The target was an ArsR/SmtB family transcription factor from Succinimonas amylolytica, or possibly one domain of it. Its binding site combined a helical surface with neighboring strands and loops.

Target sequence: MGVREDARRIKALSDESRLAVMLALRHGEKCACTLMTELGISQPTLSHHMRILCDSGLVSARKDGKWVLYSISALETASFRSMIASYTKAETEAAGAGGKENS

Starting sequence of the 92-residue minibinder: NDEDEEEAKNALFDLRFKVQYGFSKIDKDPEKYKDGELKKAGDKADKKLEEVDKYIDKKDLKAAEKAWKEYQKLAKEYAKVLKKVKKEKEAQ

Co-folded model of the target and the binder:
Amino acid sequence: MGVREDARRIKALSDESRLAVMLALRHGEKCACTLMTELGISQPTLSHHMRILCDSGLVSARKDGKWVLYSISALETASFRSMIASYTKAETEAAGAGGKENS
Amino acid sequence: NDEDEEEAKNALFDLRFKVQYGFSKIDKDPEKYKDGELKKAGDKADKKLEEVDKYIDKKDLKAAEKAWKEYQKLAKEYAKVLKKVKKEKEAQ
Repeated sequence: MGVREDARRIKALSDESRLAVMLALRHGEKCACTLMTELGISQPTLSHHMRILCDSGLVSARKDGKWVLYSISALETASFRSMIASYTKAETEAAGAGGKENS
Repeated sequence: NDEDEEEAKNALFDLRFKVQYGFSKIDKDPEKYKDGELKKAGDKADKKLEEVDKYIDKKDLKAAEKAWKEYQKLAKEYAKVLKKVKKEKEAQ
């Protein structure tokens, strides 16, 4: 789990369209056609963004018959939040000189 | 090499997305269920899409792309039948 891989994961959300996809998925899984309609974007554009999100692990795809349904991965987004926390905490927490974990 | 493997993975993902779009255009077309000739053409196209999907599951990019080209021919046939059906209804 190196800095290079972490940077790639962070880049997956560094885009307005991909953030909009995440917001559209907050309340449940959706198929590609629903996402295209809700976001007002073309099939090639959504395919590009979904590939990045799925490759990052933040979005999961599952087949339901012939249809593919996309959803936010709870485990991977929790891991992502922990990873962000590791880069945004002050060094005083790493000292560990009798201190406890911050909350 | 790693770049070729990544390109194939991306191509398979993009093709899966096209298949999903193809299913929605055929299966959600209300005209398909109103005409027997159109339903036959749509069912043929749907079956080919399922074949593309199967090759994608196997990560067989070459077979998936070949089946996709065959689907494109069947989708054109569906569009021709649709145009014919619409012209016949306009004459009434």

The binder's first helix lay across the site, setting Phe13 and Phe17 against the target's helical surface and Gln20 against the target's Trp67 and Val68. Aspartates on its second helix paired with the target's Lys63 and Lys66. Each trial made replacements in the best binder so far, called the reference. All structures and binding effects were computed rather than measured, and may be mistaken.

In trial 1, the phenylalanine 17 to isoleucine variant was expected to bind more tightly than the starting design. The ring had touched the target's Ala32, Gln43, Leu46, Ser47, Met50 and Tyr70. Isoleucine kept only Gln43, Ser47 and Met50, while binder Lys18 also reached Gln43. A smaller, aliphatic side chain may have let the helix settle more comfortably. This variant became the reference.

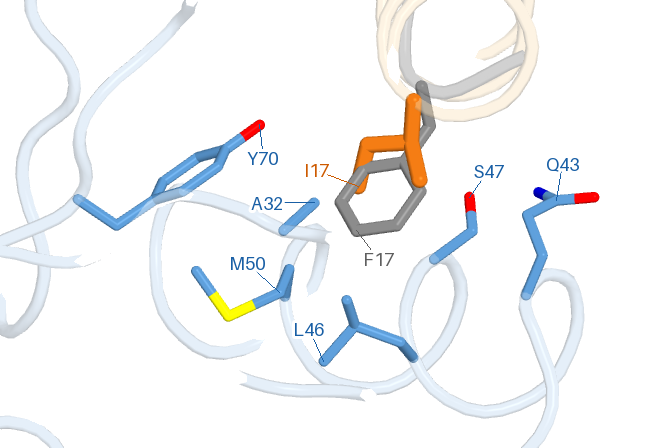
Phenylalanine 17 (gray) to isoleucine (orange), with target residues including Gln43, Ser47 and Met50 in blue. Dashes in these pictures mark polar contacts in a single prediction; a bond that most other predictions lack is treated as absent in the text.

Trial 2, alanine 11 to leucine with phenylalanine 13 to methionine, amounted to a large predicted setback. The variant could not be placed reliably on the target. Ala11 had made no steady contact, whereas Phe13 had rested on the target's Met50, Arg51 and Cys54, so losing the ring was the likelier, though unproven, cause.

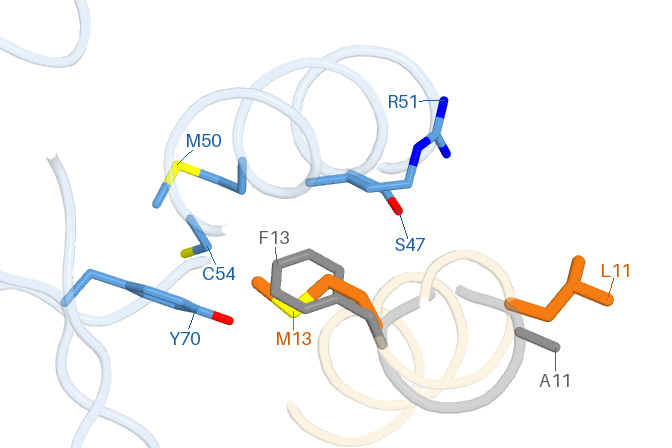
Phenylalanine 13 to methionine and alanine 11 to leucine, with target Met50, Arg51 and Cys54.

After glutamate 6 to aspartate and arginine 16 to leucine in trial 3, the computed affinity was much lower. Like-charge pairings with the target's Asp55 and Lys63 disappeared, and Leu16 still touched target Val68. However, binder Gln20 lost its hydrogen bond to the target's Lys66 backbone and its contact with Trp67, which may have outweighed any relief of repulsion.

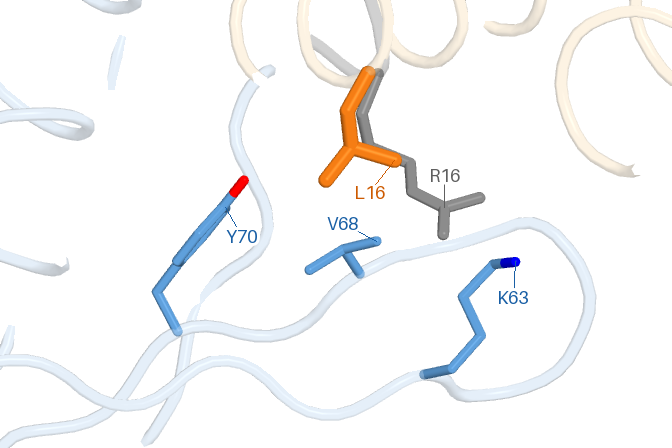
Arginine 16 to leucine, with target Lys63, Val68 and Tyr70.

Introducing asparagine 10 to glutamate and phenylalanine 13 to tryptophan in trial 4 gave far looser predicted binding. Asn10 had leaned on the target's Arg51, but glutamate found no steady partner despite its complementary charge. Tryptophan kept only target Cys54, suggesting that the larger ring fitted poorly, although either replacement could have contributed.

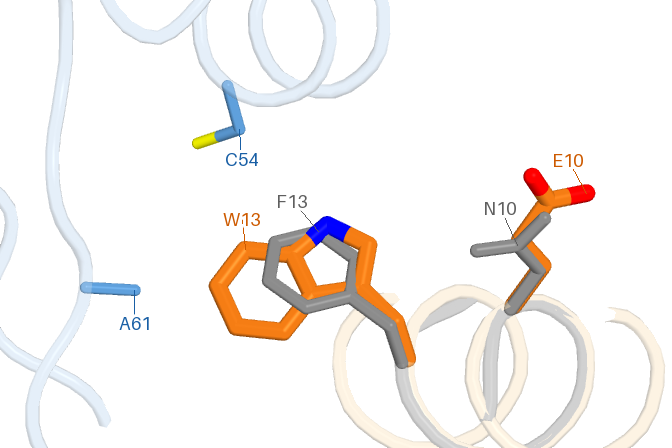
Phenylalanine 13 to tryptophan and asparagine 10 to glutamate, with target Cys54 and Ala61, the old binder overlaid on the new pose.

In trial 5, phenylalanine 13 to tryptophan with glutamine 20 to histidine greatly weakened modelled binding. No dependable pose emerged. Gln20 had hydrogen-bonded to the target backbone at Lys66 and Val68, so the pair altered a polar attachment and a hydrophobic one at once.

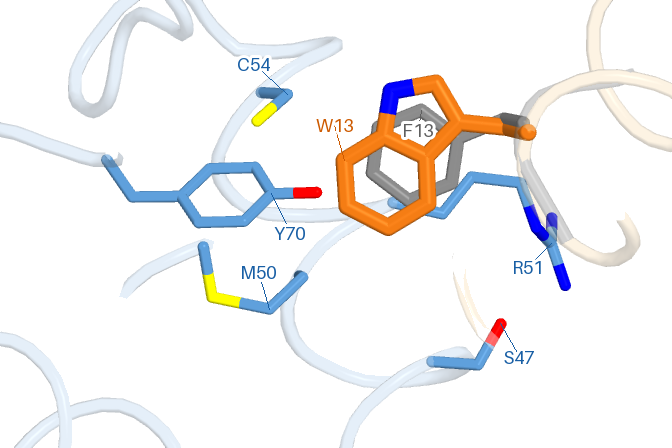
Phenylalanine 13 to tryptophan, overlaid on the earlier pose, with target Met50, Arg51 and Cys54.

The short verdict on trial 6, isoleucine 17 to tyrosine, was much worse predicted binding. Tyrosine recovered every contact of the original phenylalanine, while binder Lys18 lost target Gln43. Touching more residues did not mean fitting better, perhaps because a rigid ring crowded this spot and its hydroxyl was costly to bury.

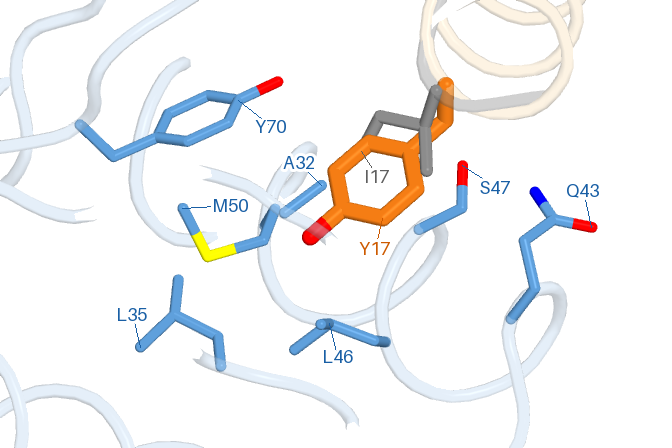
Isoleucine 17 to tyrosine, with target Ala32, Leu35, Leu46 and Tyr70.

In trial 7, the variant with aspartate 4 to serine and tyrosine 21 to isoleucine was expected to bind more tightly than the reference. Position 4 had no steady contact in either form. Tyr21 had touched only the target's Met36, whereas isoleucine also reached Cys33 and Gln43. That closer fit plausibly explained the gain, even though binder Ile17 lost target Gln43 and Met50. Both replacements were carried forward.

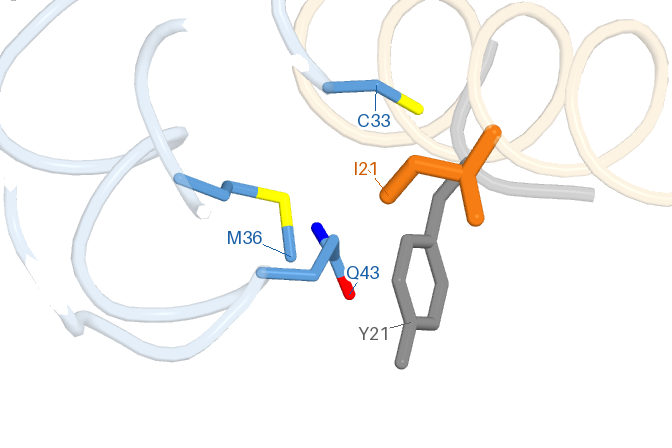
Tyrosine 21 to isoleucine, with target Cys33, Met36 and Gln43.

Trial 8, phenylalanine 23 to tyrosine, came out as a roughly neutral change in the prediction. Both rings lay against the target's Lys66 and Trp67, and the hydroxyl added no hydrogen bond to the target. Binder Asp53 lost its salt bridge to target Lys63. The reference was retained.

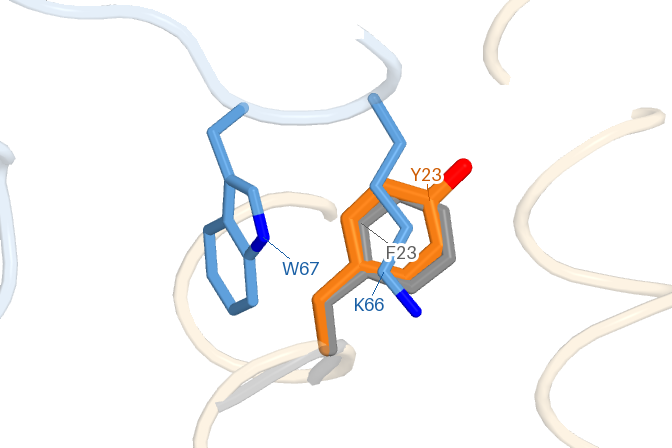
Phenylalanine 23 to tyrosine, with target Lys66 and Trp67.

After glutamine 20 to lysine in trial 9, the predicted affinity was far lower. The variant's placement was uncertain, but the old contacts suggested a reason. Glutamine's amide can both donate and accept hydrogen bonds, which suited the target backbone at Lys66 and Val68. Lysine can only donate, and it brought positive charge to an already positive region.

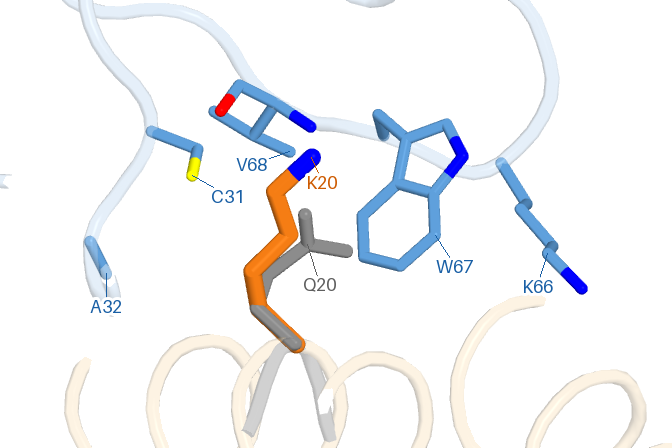
Glutamine 20 to lysine, overlaid on the earlier pose, with target Lys66, Trp67 and Val68.

When trial 10 introduced isoleucine 17 to tyrosine, now alongside binder Ile21, modelled binding became much looser. Isoleucine had touched only the target's Ser47, and tyrosine added Ala32, Gln43, Leu46, Met50 and Tyr70. The same result in a different background reinforced the case against a ring here.

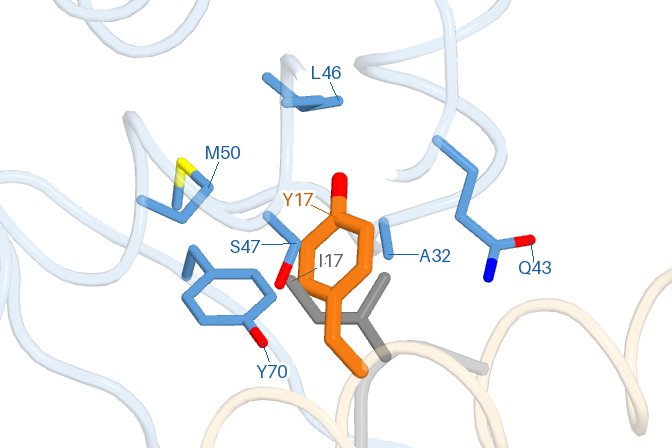
Isoleucine 17 to tyrosine, with target Gln43, Ser47, Met50 and Tyr70.

In trial 11, phenylalanine 23 to lysine sharply weakened predicted binding. Lysine still met the target's Lys66 and Trp67, even hydrogen-bonding to the Lys66 backbone. Yet binder Lys9, Asp46 and Asp53 lost their salt bridges to target Asp55, Lys66 and Lys63, respectively. The added charge may have upset the nearby ion pairs.

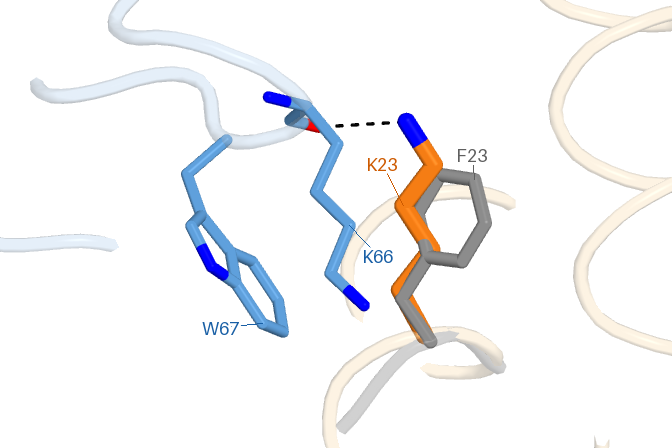
Phenylalanine 23 to lysine, with target Lys66 and Trp67.

In brief, trial 12, isoleucine 17 to methionine with glutamine 72 to glutamate, brought little predicted change. Position 72, on the third helix, made no steady target contact. Methionine reached the same target residues as tyrosine had, suggesting that the space accepted a flexible chain more readily than a ring. Neither replacement was kept.

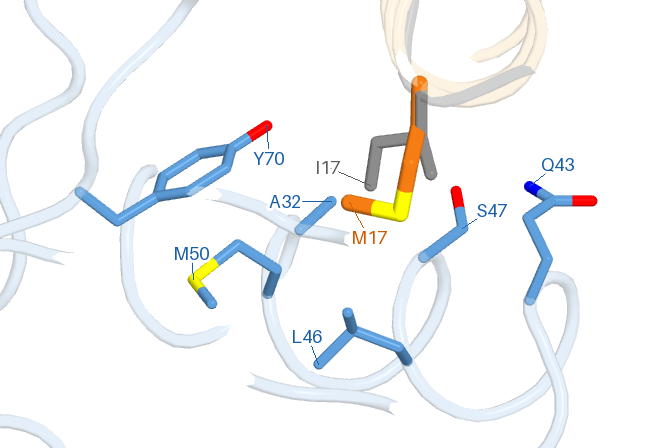
Isoleucine 17 to methionine, with target Ala32, Leu46, Met50 and Tyr70.

The aspartate 53 to tyrosine variant of trial 13 was expected to bind far more weakly than the reference. It traded a salt bridge with the target's Lys63 for packing against Lys63 and Lys66 and a hydrogen bond to the Lys66 backbone. Binder Gln20 lost its own bond to that backbone and its contact with target Trp67, so tyrosine may have displaced a better interaction.

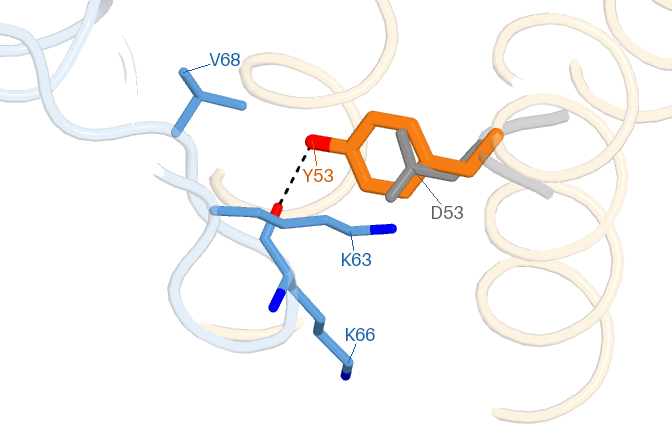
Aspartate 53 to tyrosine, with target Lys63, Lys66 and Val68.

Trial 14, arginine 16 to histidine with isoleucine 17 to alanine, added up to a major computed setback. Arg16 had touched the target's Val68, and Ile17 the target's Ser47. Shortening both may have removed too much packing, but without a trustworthy pose the cause remained open.

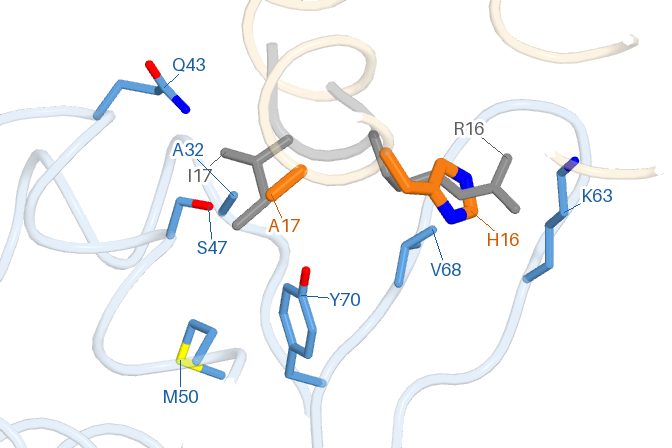
Isoleucine 17 to alanine and arginine 16 to histidine, with target Ser47, Lys63 and Val68.

After phenylalanine 13 to isoleucine in trial 15, the modelled affinity fell steeply. Isoleucine kept the target's Arg51 but lost Met50 and Cys54, and binder Ile21 lost target Cys33. Made alone, this replacement suggested that position 13 needed phenylalanine's reach and flat face as well as its hydrophobicity.

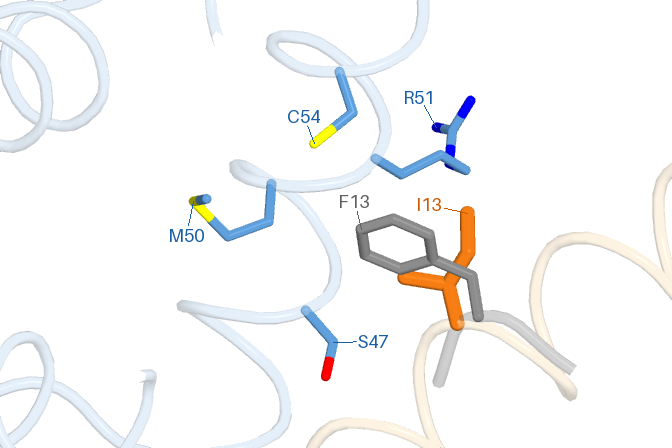
Phenylalanine 13 to isoleucine, with target Met50, Arg51 and Cys54.

Introducing lysine 18 to alanine and glutamate 50 to leucine in trial 16 gave tighter predicted binding. Alanine only grazed the target's Gln43, where lysine had rested. Binder Leu50, unlike the glutamate, lay against target Lys66, whose long hydrocarbon stem can suit a nonpolar neighbor. Binder Ile17 also gained target Tyr70. The credit could not be divided, and both replacements entered the reference.

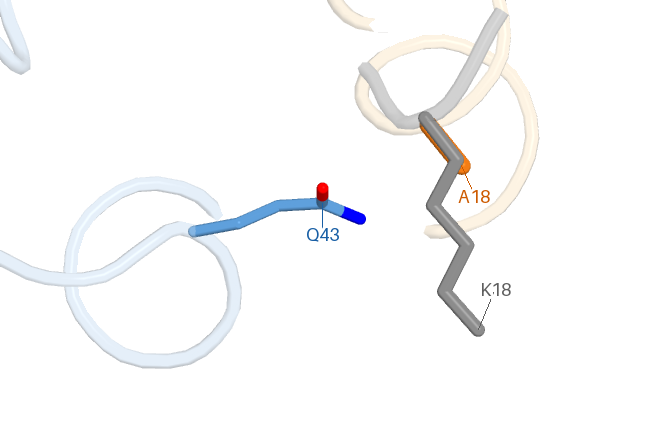
Lysine 18 to alanine, with target Gln43.

In trial 17, phenylalanine 13 to tyrosine with aspartate 57 to serine greatly weakened computed binding. Tyrosine held the target's Arg51 but lost Met50 and Cys54, while serine merely brushed target Lys63, where aspartate had formed a salt bridge. Either loss could have been responsible.

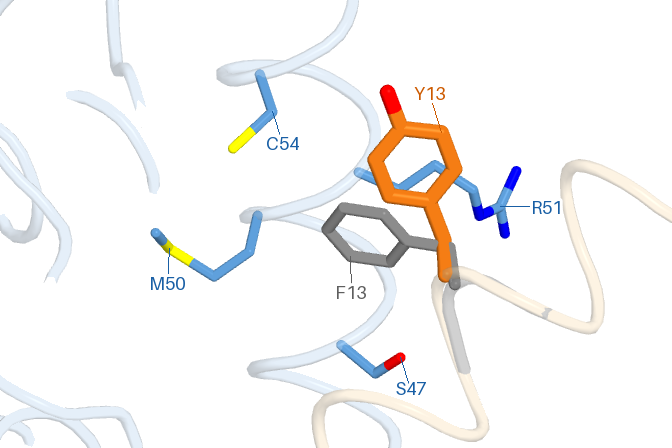
Phenylalanine 13 to tyrosine, with target Met50, Arg51 and Cys54.

Put briefly, trial 18, isoleucine 17 to valine with alanine 18 to serine, left expected binding about the same. Valine kept the target's Ser47 but gave up Ala32 and Tyr70, and serine hydrogen-bonded to target Gln43. The effects may have offset each other, and the reference stood.

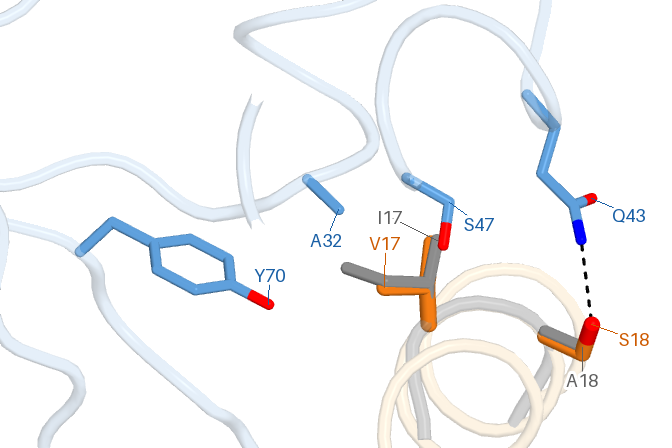
Isoleucine 17 to valine and alanine 18 to serine, with target Ala32, Gln43, Ser47 and Tyr70.

In trial 19, the alanine 18 to valine variant was expected to bind more weakly than the reference. Valine made fuller contact with the target's Gln43, but binder Asp14 lost its hydrogen bond to target Ser47, and binder Ile17 lost target Tyr70. The branched side chain may have nudged the helix out of position.

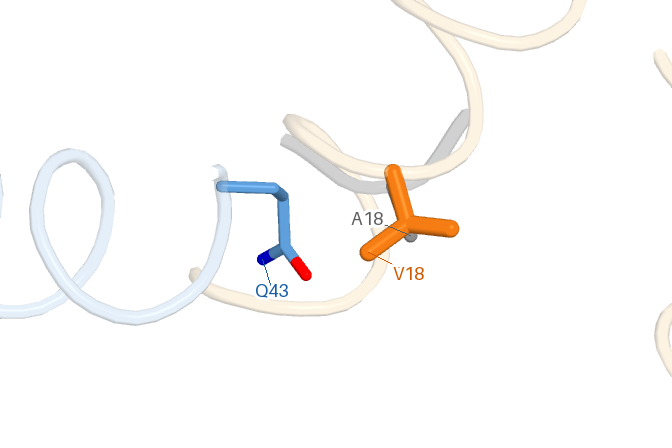
Alanine 18 to valine, with target Gln43.

The best design was therefore that of trial 16, carrying Ser4, Ile17, Ala18, Ile21 and Leu50. It was predicted to bind far better than the starting design, through a confidently modelled interface.

Final sequence: NDESEEEAKNALFDLRIAVQIGFSKIDKDPEKYKDGELKKAGDKADKKLLEVDKYIDKKDLKAAEKAWKEYQKLAKEYAKVLKKVKKEKEAQ

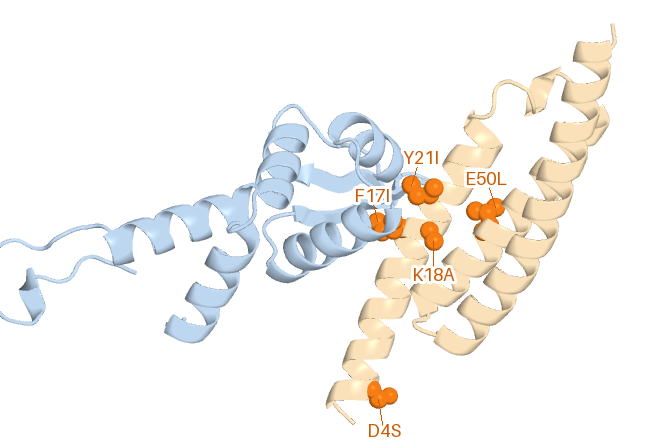
The final complex, with the target pale blue, the binder pale orange and the replaced side chains as orange spheres.

On the binder's first helix, the predictions favored phenylalanine at 13 against the target's Met50, Arg51 and Cys54, glutamine at 20 to hydrogen-bond with the target backbone, and an aromatic ring at 23 beside target Trp67. They preferred an aliphatic side chain at 17, with isoleucine retained and methionine or valine tolerated in paired replacements. Isoleucine at 21, alanine at 18 and, on the second helix, leucine at 50 were also favored, each as part of a pair. Around this core, binder Asp14 paired with target Arg51, binder Asp27 and Asp46 with target Lys66, and binder Asp53 and Asp57 with target Lys63, although of these aspartates only Asp53 was tested alone.

The predictions disfavored rings at binder position 17, valine at 18, lysine at 20 or 23, tyrosine at 53 and every variant that replaced Phe13. Extra contacts did not help when they came at the expense of the binder's existing hydrogen bonds to the target.